# Fitting a nanobody to the helical face of Pcc1

The chemical problem at this site is a mixed surface: its helices expose leucines, isoleucines and phenylalanines among serines and charged side chains. A binder has to cover the nonpolar groups while leaving the polar ones either a partner or access to water. The target is transcription factor Pcc1 from a Candidatus Lokiarchaeota archaeon, and the binder is a 117-residue nanobody.

Target sequence: MSEISNYTIESRVKFNFSTSKLCNLSYNSFSPEMRDLDTKRSKTTMEKRDNSLIFTIQATDITAFRASVNDLIMFGKIIDDCMEIINNP

Starting nanobody: QVQLQESGGGLVQAGGSLRLSCKASGIILRNYALTWYRQAPGKERELVALILSDELPITVDSVKGRFTISRDNVQNTVYLEMNNLKPEDTAVYYCNARHRLRALEYWGQGTQVTVSS

The predicted pose of the binder on its target:
């Protein structure tokens, strides 16, 4: 119930998609694997809202937070590549 | 040790076909977004095709309808089927694996594709 009691850092990152199709497919592709990101020092959750994916990172310290942000940046690179292909006919 | 090994390149005449393979060891490709890039002499490396999941293969417009990206999770291999090849497709082709959720990335060494007129 109190899954955030050990965390001192919380951040939300929103990725906006150009189409709902890409957003839905990305959500469905990544959603089953999100629990694999969790460690004792950092938890990342993902929710879909409209054409956006919203990530919440909860970390016990700045080092764990940086590692989770780096993972999210790599995810963002993949999504940027997808949108670049789709949006540049 | 993680390794991506491309194969299937070579010399082909315009209008011909090639199938590139990229076999992985040390990782399970099912967990990765897979991309083919190419780099022609004197040009910057450019993205050619990406497969985010089996349900989302994507190719750039310049190769749409001619190239198809796919993967075989049993063989741990990603493919690029190239049809109706043109001299403009001449390049070194690289496979890239980015873990979908972790900051992990690997590159192959490349395979040469040469399309003669």
């Amino acid at each position: 119930m109190s899954e955030i009691s050990n965390y001192t850092i919380e951040s939300r990152v929103k990725f906006n998609f150009s189409t709902s199709k890409l957003c839905n497919l990305s959500y469905n592709s990544f959603s089953p694997e999100m629990r694999d990101l969790d460690t004792k020092r950092s938890k990342t959750t993902m929710e879909k809202r409209d054409n956006s994916l919203i990530f919440t990172i909860q970390a016990t310290d700045i080092t764990a937070f940086r590692a989770s942000v780096n993972d999210l940046i790599m995810f963002g690179k993949i999504i940027d590549d997808c949108m670049e292909i789709i949006n540049n006919p | 040790q993680v390794q991506l090994q491309e194969s299937g390149g070579g010399l082909v005449q315009a209008g011909g076909s090639l199938r590139l393979s990229c076999k992985a060891s040390g990782i399970i490709l099912r967990n990765y977004a897979l991309t083919w890039y190419r780099q022609a002499p004197g040009k910057e490396r450019e993205l050619v095709a990406l497969i985010l999941s089996d349900e989302l293969p994507i190719t750039v417009d310049s190769v749409k309808g001619r190239f198809t990206i796919s993967r075989d999770n049993v063989q741990n291999t990603v493919y690029l089927e190239m049809n109706n090849l043109k001299p403009e497709d001449t390049a070194v082709y690289y496979c890239n694996a980015r873990h979908r959720l972790r900051a992990l990335e690997y590159w192959g060494q490349g395979t040469q594709v040469t399309v003669s007129s």

All structures and binding effects here are predictions from computer-built interfaces, not measurements. Numbering runs sequentially along each chain, without an antibody scheme. In each round, a script makes replacements in the current lead, the best design so far.

## Round 1: p.Ser53Ile

In the starting design, Ser53 of CDR2 hydrogen-bonds to target Ser29. The binder bearing p.Ser53Ile is predicted to underperform the current lead. Its placement on the target is uncertain, but isoleucine has no hydroxyl, so losing that bond is a plausible cost. Serine stays.

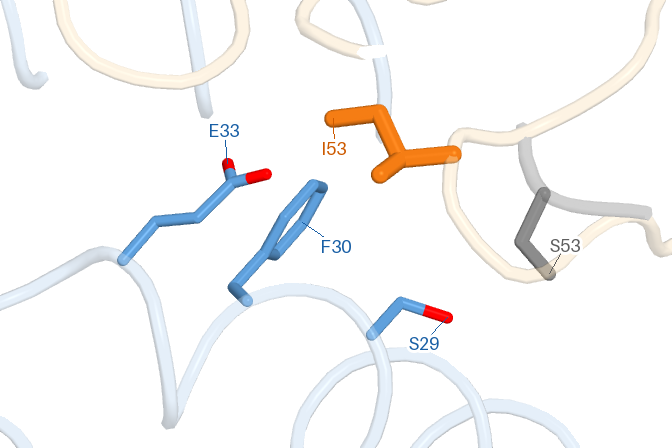
p.Ser53Ile overlaid on the earlier pose, with the old side chain gray, the new one orange, and target Ser29, Phe30 and Glu33 blue. Here and below, any dashes link polar atoms that lie close in one sampled model; the text follows the consensus of the predictions, so the two can differ.

## Round 2: p.Leu52Tyr

Leu52 in CDR2 rests against target Phe30. Modelled engagement of the target by the p.Leu52Tyr variant intensifies greatly, making it the current lead.

Tyr52 lies among target Leu22, Leu25, Ser26, Ile78, Ile79 and Cys82, and hydrogen-bonds to Ser26. A ring tipped with a hydroxyl seems well suited to this greasy pocket with a polar spot. The gain comes despite lost salt bridges from binder Arg98, Arg100 and Arg102 to target Asp81, Glu33 and Asp71, respectively.

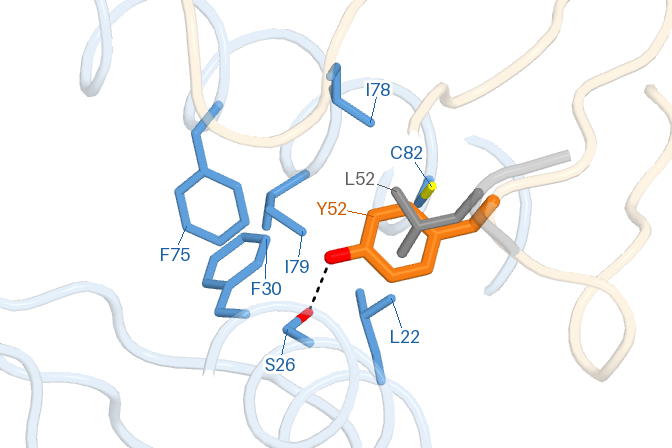
p.Leu52Tyr with target Leu22, Ser26, Phe30, Ile78, Ile79 and Cys82.

## Round 3: p.Tyr52Ile + p.His99Phe + p.Arg100Val

Tyr52 occupies the pocket around target Ser26. In CDR3, His99 grazes target Glu33, Met74 and Ile78, while Arg100 skims target Ser29, Phe30, Phe75 and Ile78. With these replacements in place, the binder is predicted to fall far below the current lead.

No reliable binding geometry emerges. Removing the tyrosine is a likely contributor, although this round cannot separate the three changes.

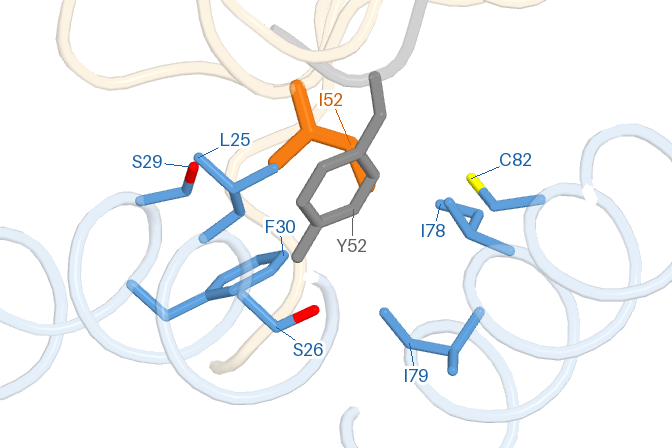
p.Tyr52Ile with target Leu25, Ser26, Ser29, Phe30, Ile78 and Cys82.

## Round 4: p.Glu55Met

Glu55 in CDR2 leans on target Leu25 and makes a backbone hydrogen bond to target Lys21. The binder bearing p.Glu55Met is expected to underperform the current lead by a wide margin.

Met55 still touches Leu25, but the hydrogen bond is gone. Because methionine has the same backbone atoms, the loop may have shifted. Glutamate's negative charge may also suit the nearby lysine.

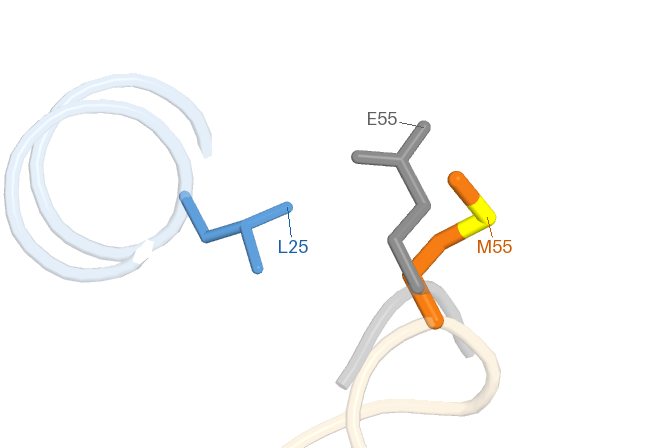
p.Glu55Met beside target Leu25.

## Round 5: p.Asn31Arg + p.Ile58Lys + p.Arg98Met

Asn31 in CDR1 brushes target Glu33, and Ile58 in CDR2 covers target Cys82, Ile85 and Ile86. Arg98 in CDR3 lies along target Met74, Lys77 and Ile78, close to the lysine's like charge. Predicted engagement by this variant wanes sharply relative to the current lead.

The complex cannot be modelled with confidence. Putting a charged lysine on a hydrophobic patch is one suspect, but no replacement is isolated.

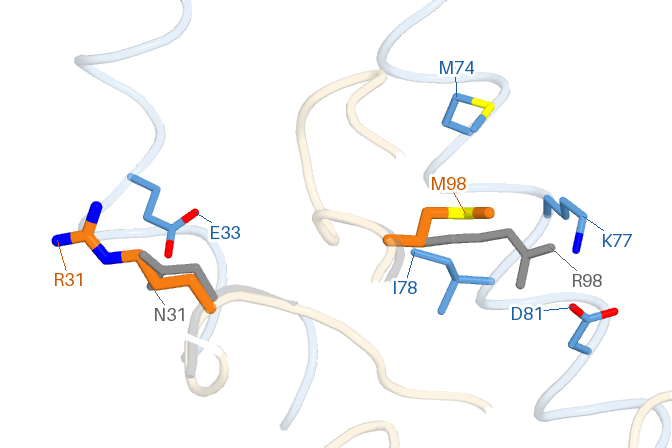
p.Arg98Met and p.Asn31Arg with target Glu33, Met74, Lys77, Ile78 and Asp81.

## Round 6: p.Arg102Asn

Arg102 in CDR3 hydrogen-bonds to the backbone of target Asp36 and rests on target Leu37. With p.Arg102Asn in place, the binder is computed to do far worse than the current lead. Its new contacts are uncertain, but asparagine is probably too short to reproduce arginine's reach and packing.

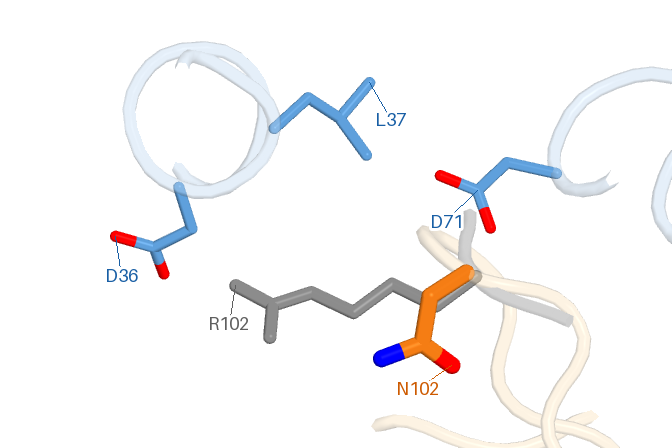
p.Arg102Asn overlaid on the earlier pose, with target Asp36, Leu37 and Asp71.

## Round 7: p.Arg100Ile

Arg100 makes only glancing contact with target Ser29, Phe30, Phe75 and Ile78. The binder bearing p.Arg100Ile is predicted to trail far behind the current lead.

Ile100 settles against target Ser29, while binder Tyr52 loses its contacts with target Leu22 and Leu25 and its hydrogen bond to Ser26. A side chain branched near the backbone may reshape CDR3 and alter how the whole nanobody sits. Light contact does not make a position free to change.

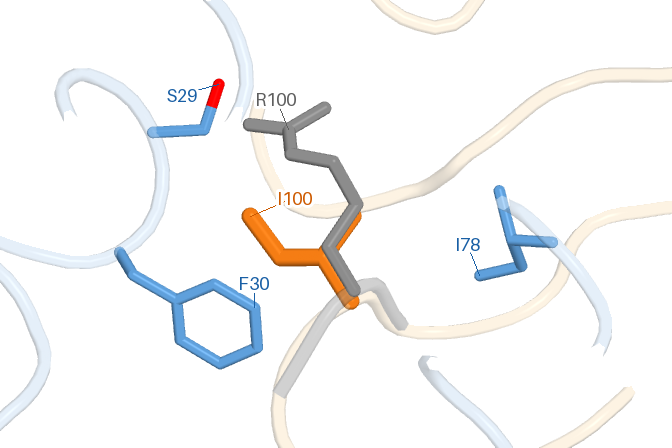
p.Arg100Ile with target Ser29, Phe30 and Ile78.

## Round 8: p.Arg100Lys + p.Leu101Phe

Arg100 skims the target as before, and its CDR3 neighbour Leu101 touches target Phe30 and Glu33. Modelled engagement by this variant intensifies, and both replacements join Tyr52 in the current lead.

Lys100 keeps arginine's light contacts, positive charge and flexibility. Phe101 covers target Ser29 as well as Phe30 and Glu33. The broader ring may explain the gain, though neither change is tested alone.

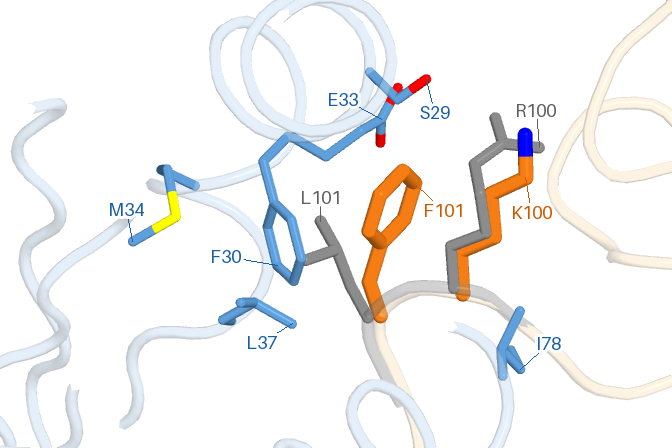
p.Leu101Phe and p.Arg100Lys with target Ser29, Phe30, Glu33, Met34, Leu37 and Ile78.

## Round 9: p.Leu50Tyr

Leu50 in CDR2 sits against target Cys82. With p.Leu50Tyr in place, the binder is predicted to underperform the current lead severely. No dependable pose results. There may be too little room for a rigid ring here, or no partner for its hydroxyl.

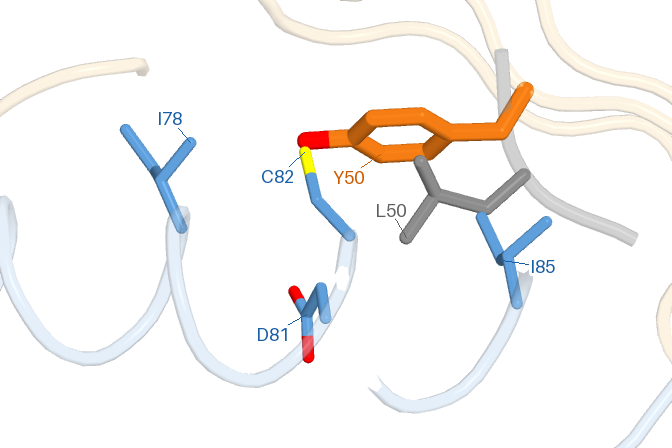
p.Leu50Tyr with target Ile78, Asp81, Cys82 and Ile85.

## Round 10: p.Asn31Phe + p.Leu50Val + p.Phe101Leu

Asn31 grazes target Glu33, Leu50 meets target Cys82, and Phe101 spans target Ser29, Phe30 and Glu33. The binder bearing these replacements is expected to perform far below the current lead.

Phe31 finds no lasting contact, Val50 touches target Ile85 instead of Cys82, and Leu101 meets target Phe30 and Leu37. Target Leu22 loses binder Tyr52 and gains binder Leu56. This suggests a shifted interface, without showing which replacement is responsible.

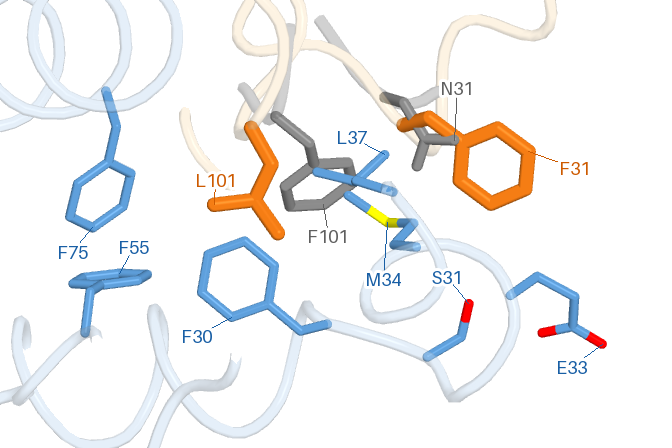
p.Phe101Leu and p.Asn31Phe with target Phe30, Ser31, Glu33, Met34 and Leu37.

## Round 11: p.Ile58Leu + p.Arg98Lys + p.Ala103Ser

Ile58 covers target Cys82, Ile85 and Ile86, and Arg98 runs along target Met74, Lys77 and Ile78. Ala103 in CDR3 touches target Asn70 and makes a backbone hydrogen bond to target Asp71. Predicted engagement by this variant intensifies, so the current lead takes on all three replacements.

The new residues keep the same partners. Lys98 is still positive, but its charge no longer sits close to that of target Lys77. Reduced repulsion could help, although the credit belongs to the set.

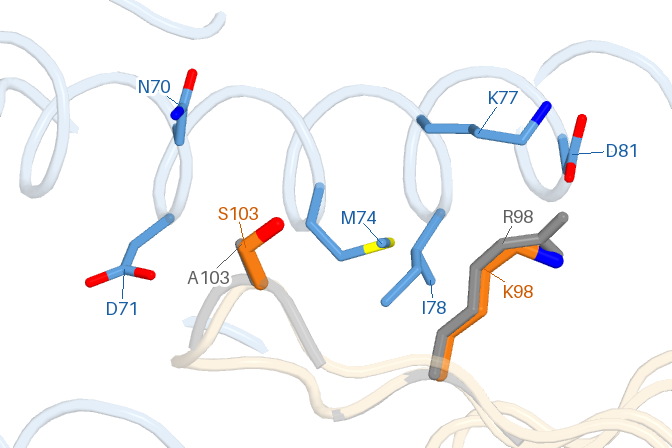
p.Arg98Lys and p.Ala103Ser with target Asn70, Asp71, Met74, Lys77 and Ile78.

## Round 12: p.Leu50Phe + p.Leu56Gly + p.Leu58Phe

Within CDR2, Leu50 touches target Cys82, Leu56 lies against target Lys21 and Leu25, and Leu58 covers target Cys82, Ile85 and Ile86. With these replacements in place, the binder is computed to fall far short of the current lead.

Its binding geometry is unresolved. The rings may crowd each other near Cys82, while glycine removes a packing side chain. Either could contribute.

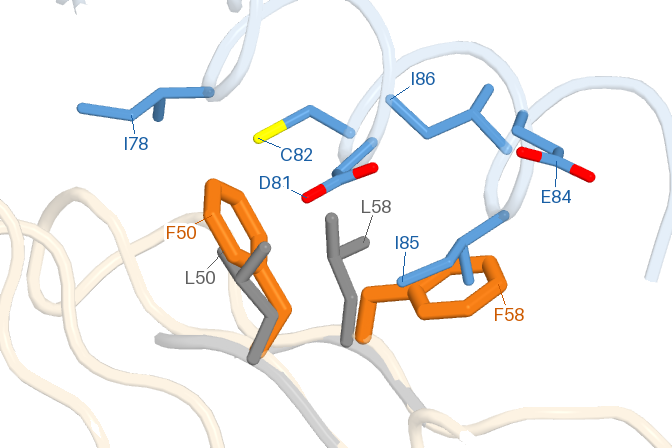
p.Leu58Phe and p.Leu50Phe overlaid on the earlier pose, with target Ile78, Asp81, Cys82, Ile85 and Ile86.

## Round 13: p.Tyr52Asn + p.Glu55Ser + p.Ser103Ile

Tyr52 fills the pocket at target Ser26, Glu55 meets target Lys21 and Leu25, and Ser103 meets target Asn70 and Asp71. The binder bearing these replacements is predicted to underperform the current lead heavily.

It cannot be placed reliably. Asparagine can hydrogen-bond but lacks tyrosine's broad nonpolar face, a plausible loss that is confounded by the other changes.

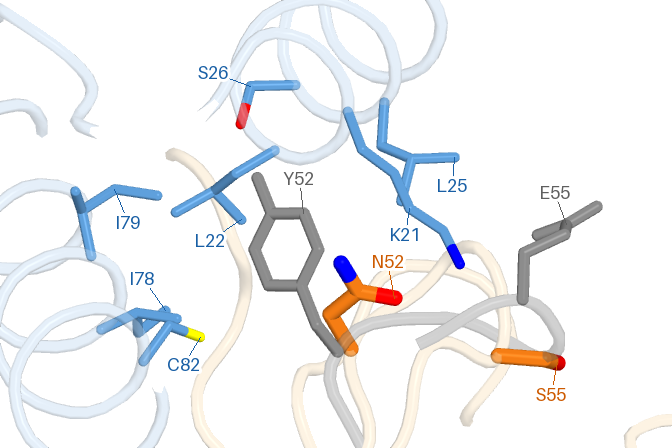
p.Tyr52Asn and p.Glu55Ser overlaid on the earlier pose, with target Lys21, Leu22, Leu25, Ser26 and Ile78.

## Round 14: p.Ser103Gly

Ser103 touches target Asn70, and its backbone hydrogen-bonds to target Asp71. Modelled engagement by the p.Ser103Gly variant persists about unchanged, and the current lead keeps serine.

Gly103 gives up the Asn70 contact but retains the hydrogen bond, suggesting that this position works mainly through its backbone.

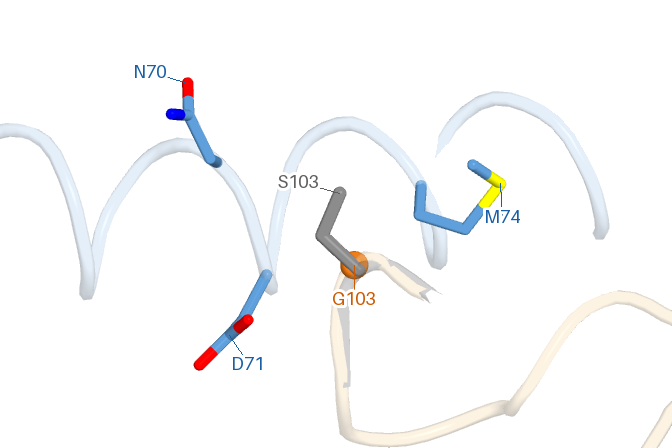
p.Ser103Gly with target Asn70, Asp71 and Met74.

## Round 15: p.Leu56Gly

Leu56 rests against target Lys21 and Leu25. With p.Leu56Gly in place, the binder is expected to do far worse than the current lead.

No trustworthy pose emerges. Glycine probably costs both hydrophobic contact and loop stiffness. Since this replacement alone causes a large drop, round 12 cannot tell us whether its phenylalanines are harmful.

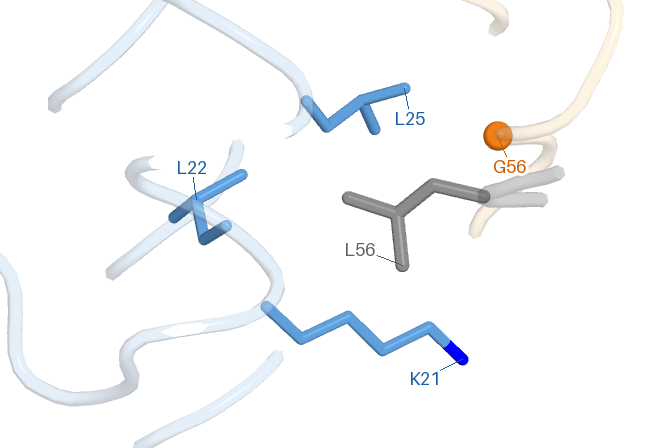
p.Leu56Gly with target Lys21, Leu22 and Leu25.

## Round 16: p.Tyr52Ile

Tyr52 contacts target Leu22, Leu25, Ile78, Ile79 and Cys82 and hydrogen-bonds to target Ser26. Predicted engagement by the p.Tyr52Ile variant wanes steeply against the current lead.

Ile52 reaches only Ile78 and Cys82, and binder Glu55 loses its hold on target Lys21 and Leu25. New contacts from binder Leu50 to target Asp81 and Ile85, and from binder Lys100 to target Phe30, do not compensate. As with the original leucine, hydrophobicity without tyrosine's reach and hydroxyl appears insufficient.

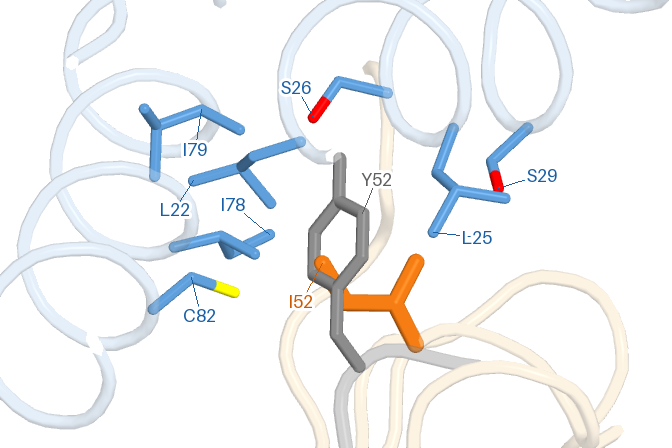
p.Tyr52Ile with target Leu22, Leu25, Ser26, Ile78, Ile79 and Cys82.

## Round 17: p.Ser53Tyr + p.Phe101Asn + p.Leu104Asp

Ser53 now only brushes target Leu25, Phe101 covers target Ser29, Phe30 and Glu33, and Leu104 in CDR3 grazes target Met74. The binder bearing these replacements is predicted to rank far below the current lead.

Its contacts cannot be assigned with confidence. Polar residues may be poor partners for target Phe30 and Met74, and the added bulk at binder position 53 could also matter.

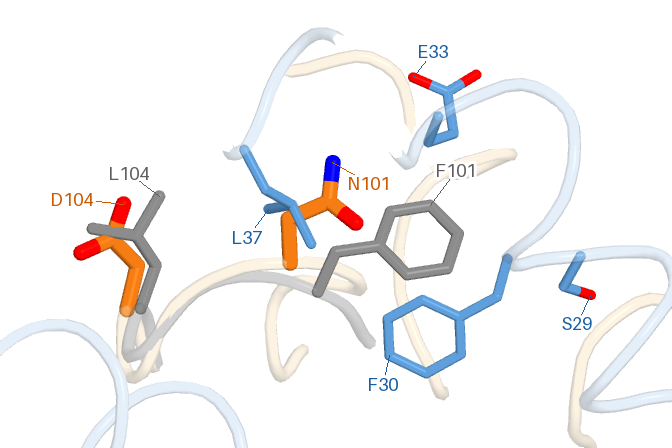
p.Phe101Asn and p.Leu104Asp overlaid on the earlier pose, with target Ser29, Phe30, Glu33 and Leu37.

## The resulting design

The best design is the lead from round 11, carrying p.Leu52Tyr + p.Ile58Leu + p.Arg98Lys + p.Arg100Lys + p.Leu101Phe + p.Ala103Ser. It is predicted to bind far better than the starting nanobody, with a confidently modelled interface.

Final sequence: QVQLQESGGGLVQAGGSLRLSCKASGIILRNYALTWYRQAPGKERELVALIYSDELPLTVDSVKGRFTISRDNVQNTVYLEMNNLKPEDTAVYYCNAKHKFRSLEYWGQGTQVTVSS

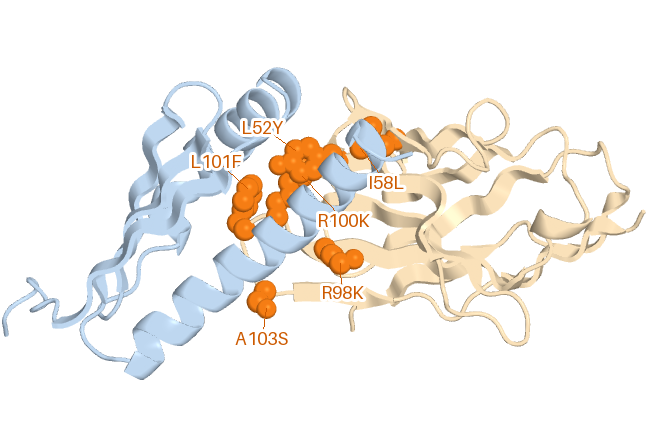
The whole final complex, with the target pale blue, the binder pale orange and the side chains that differ from the start as orange spheres.

## What this target wants from a binder

The predictions most clearly favor tyrosine at binder position 52, reaching between the target's Leu22 and Ile78 regions and hydrogen-bonding to Ser26. Around it, they favor aliphatic side chains: Leu50 against target Cys82, Leu56 against target Lys21 and Leu25, and leucine or isoleucine at 58 over target Ile85 and Ile86. Glutamate is preferred to methionine at 55, beside target Lys21.

In CDR3, the favored combination has Lys98 along target Met74 and Ile78, a long, flexible, positive residue at 100, Phe101 over target Phe30, and Arg102 reaching the backbone of target Asp36. Support for Lys98, Lys100 and Phe101 comes only from grouped replacements. Position 103 accepts small residues that preserve its backbone bond to target Asp71.

The predictions argue against an aliphatic residue at binder position 52, tyrosine at 50, isoleucine at 53 or 100, glycine at 56 and asparagine at 102. They also caution against protecting salt bridges at all costs, since filling the pocket at target Ser26 appears to be worth more than the ion pairs given up.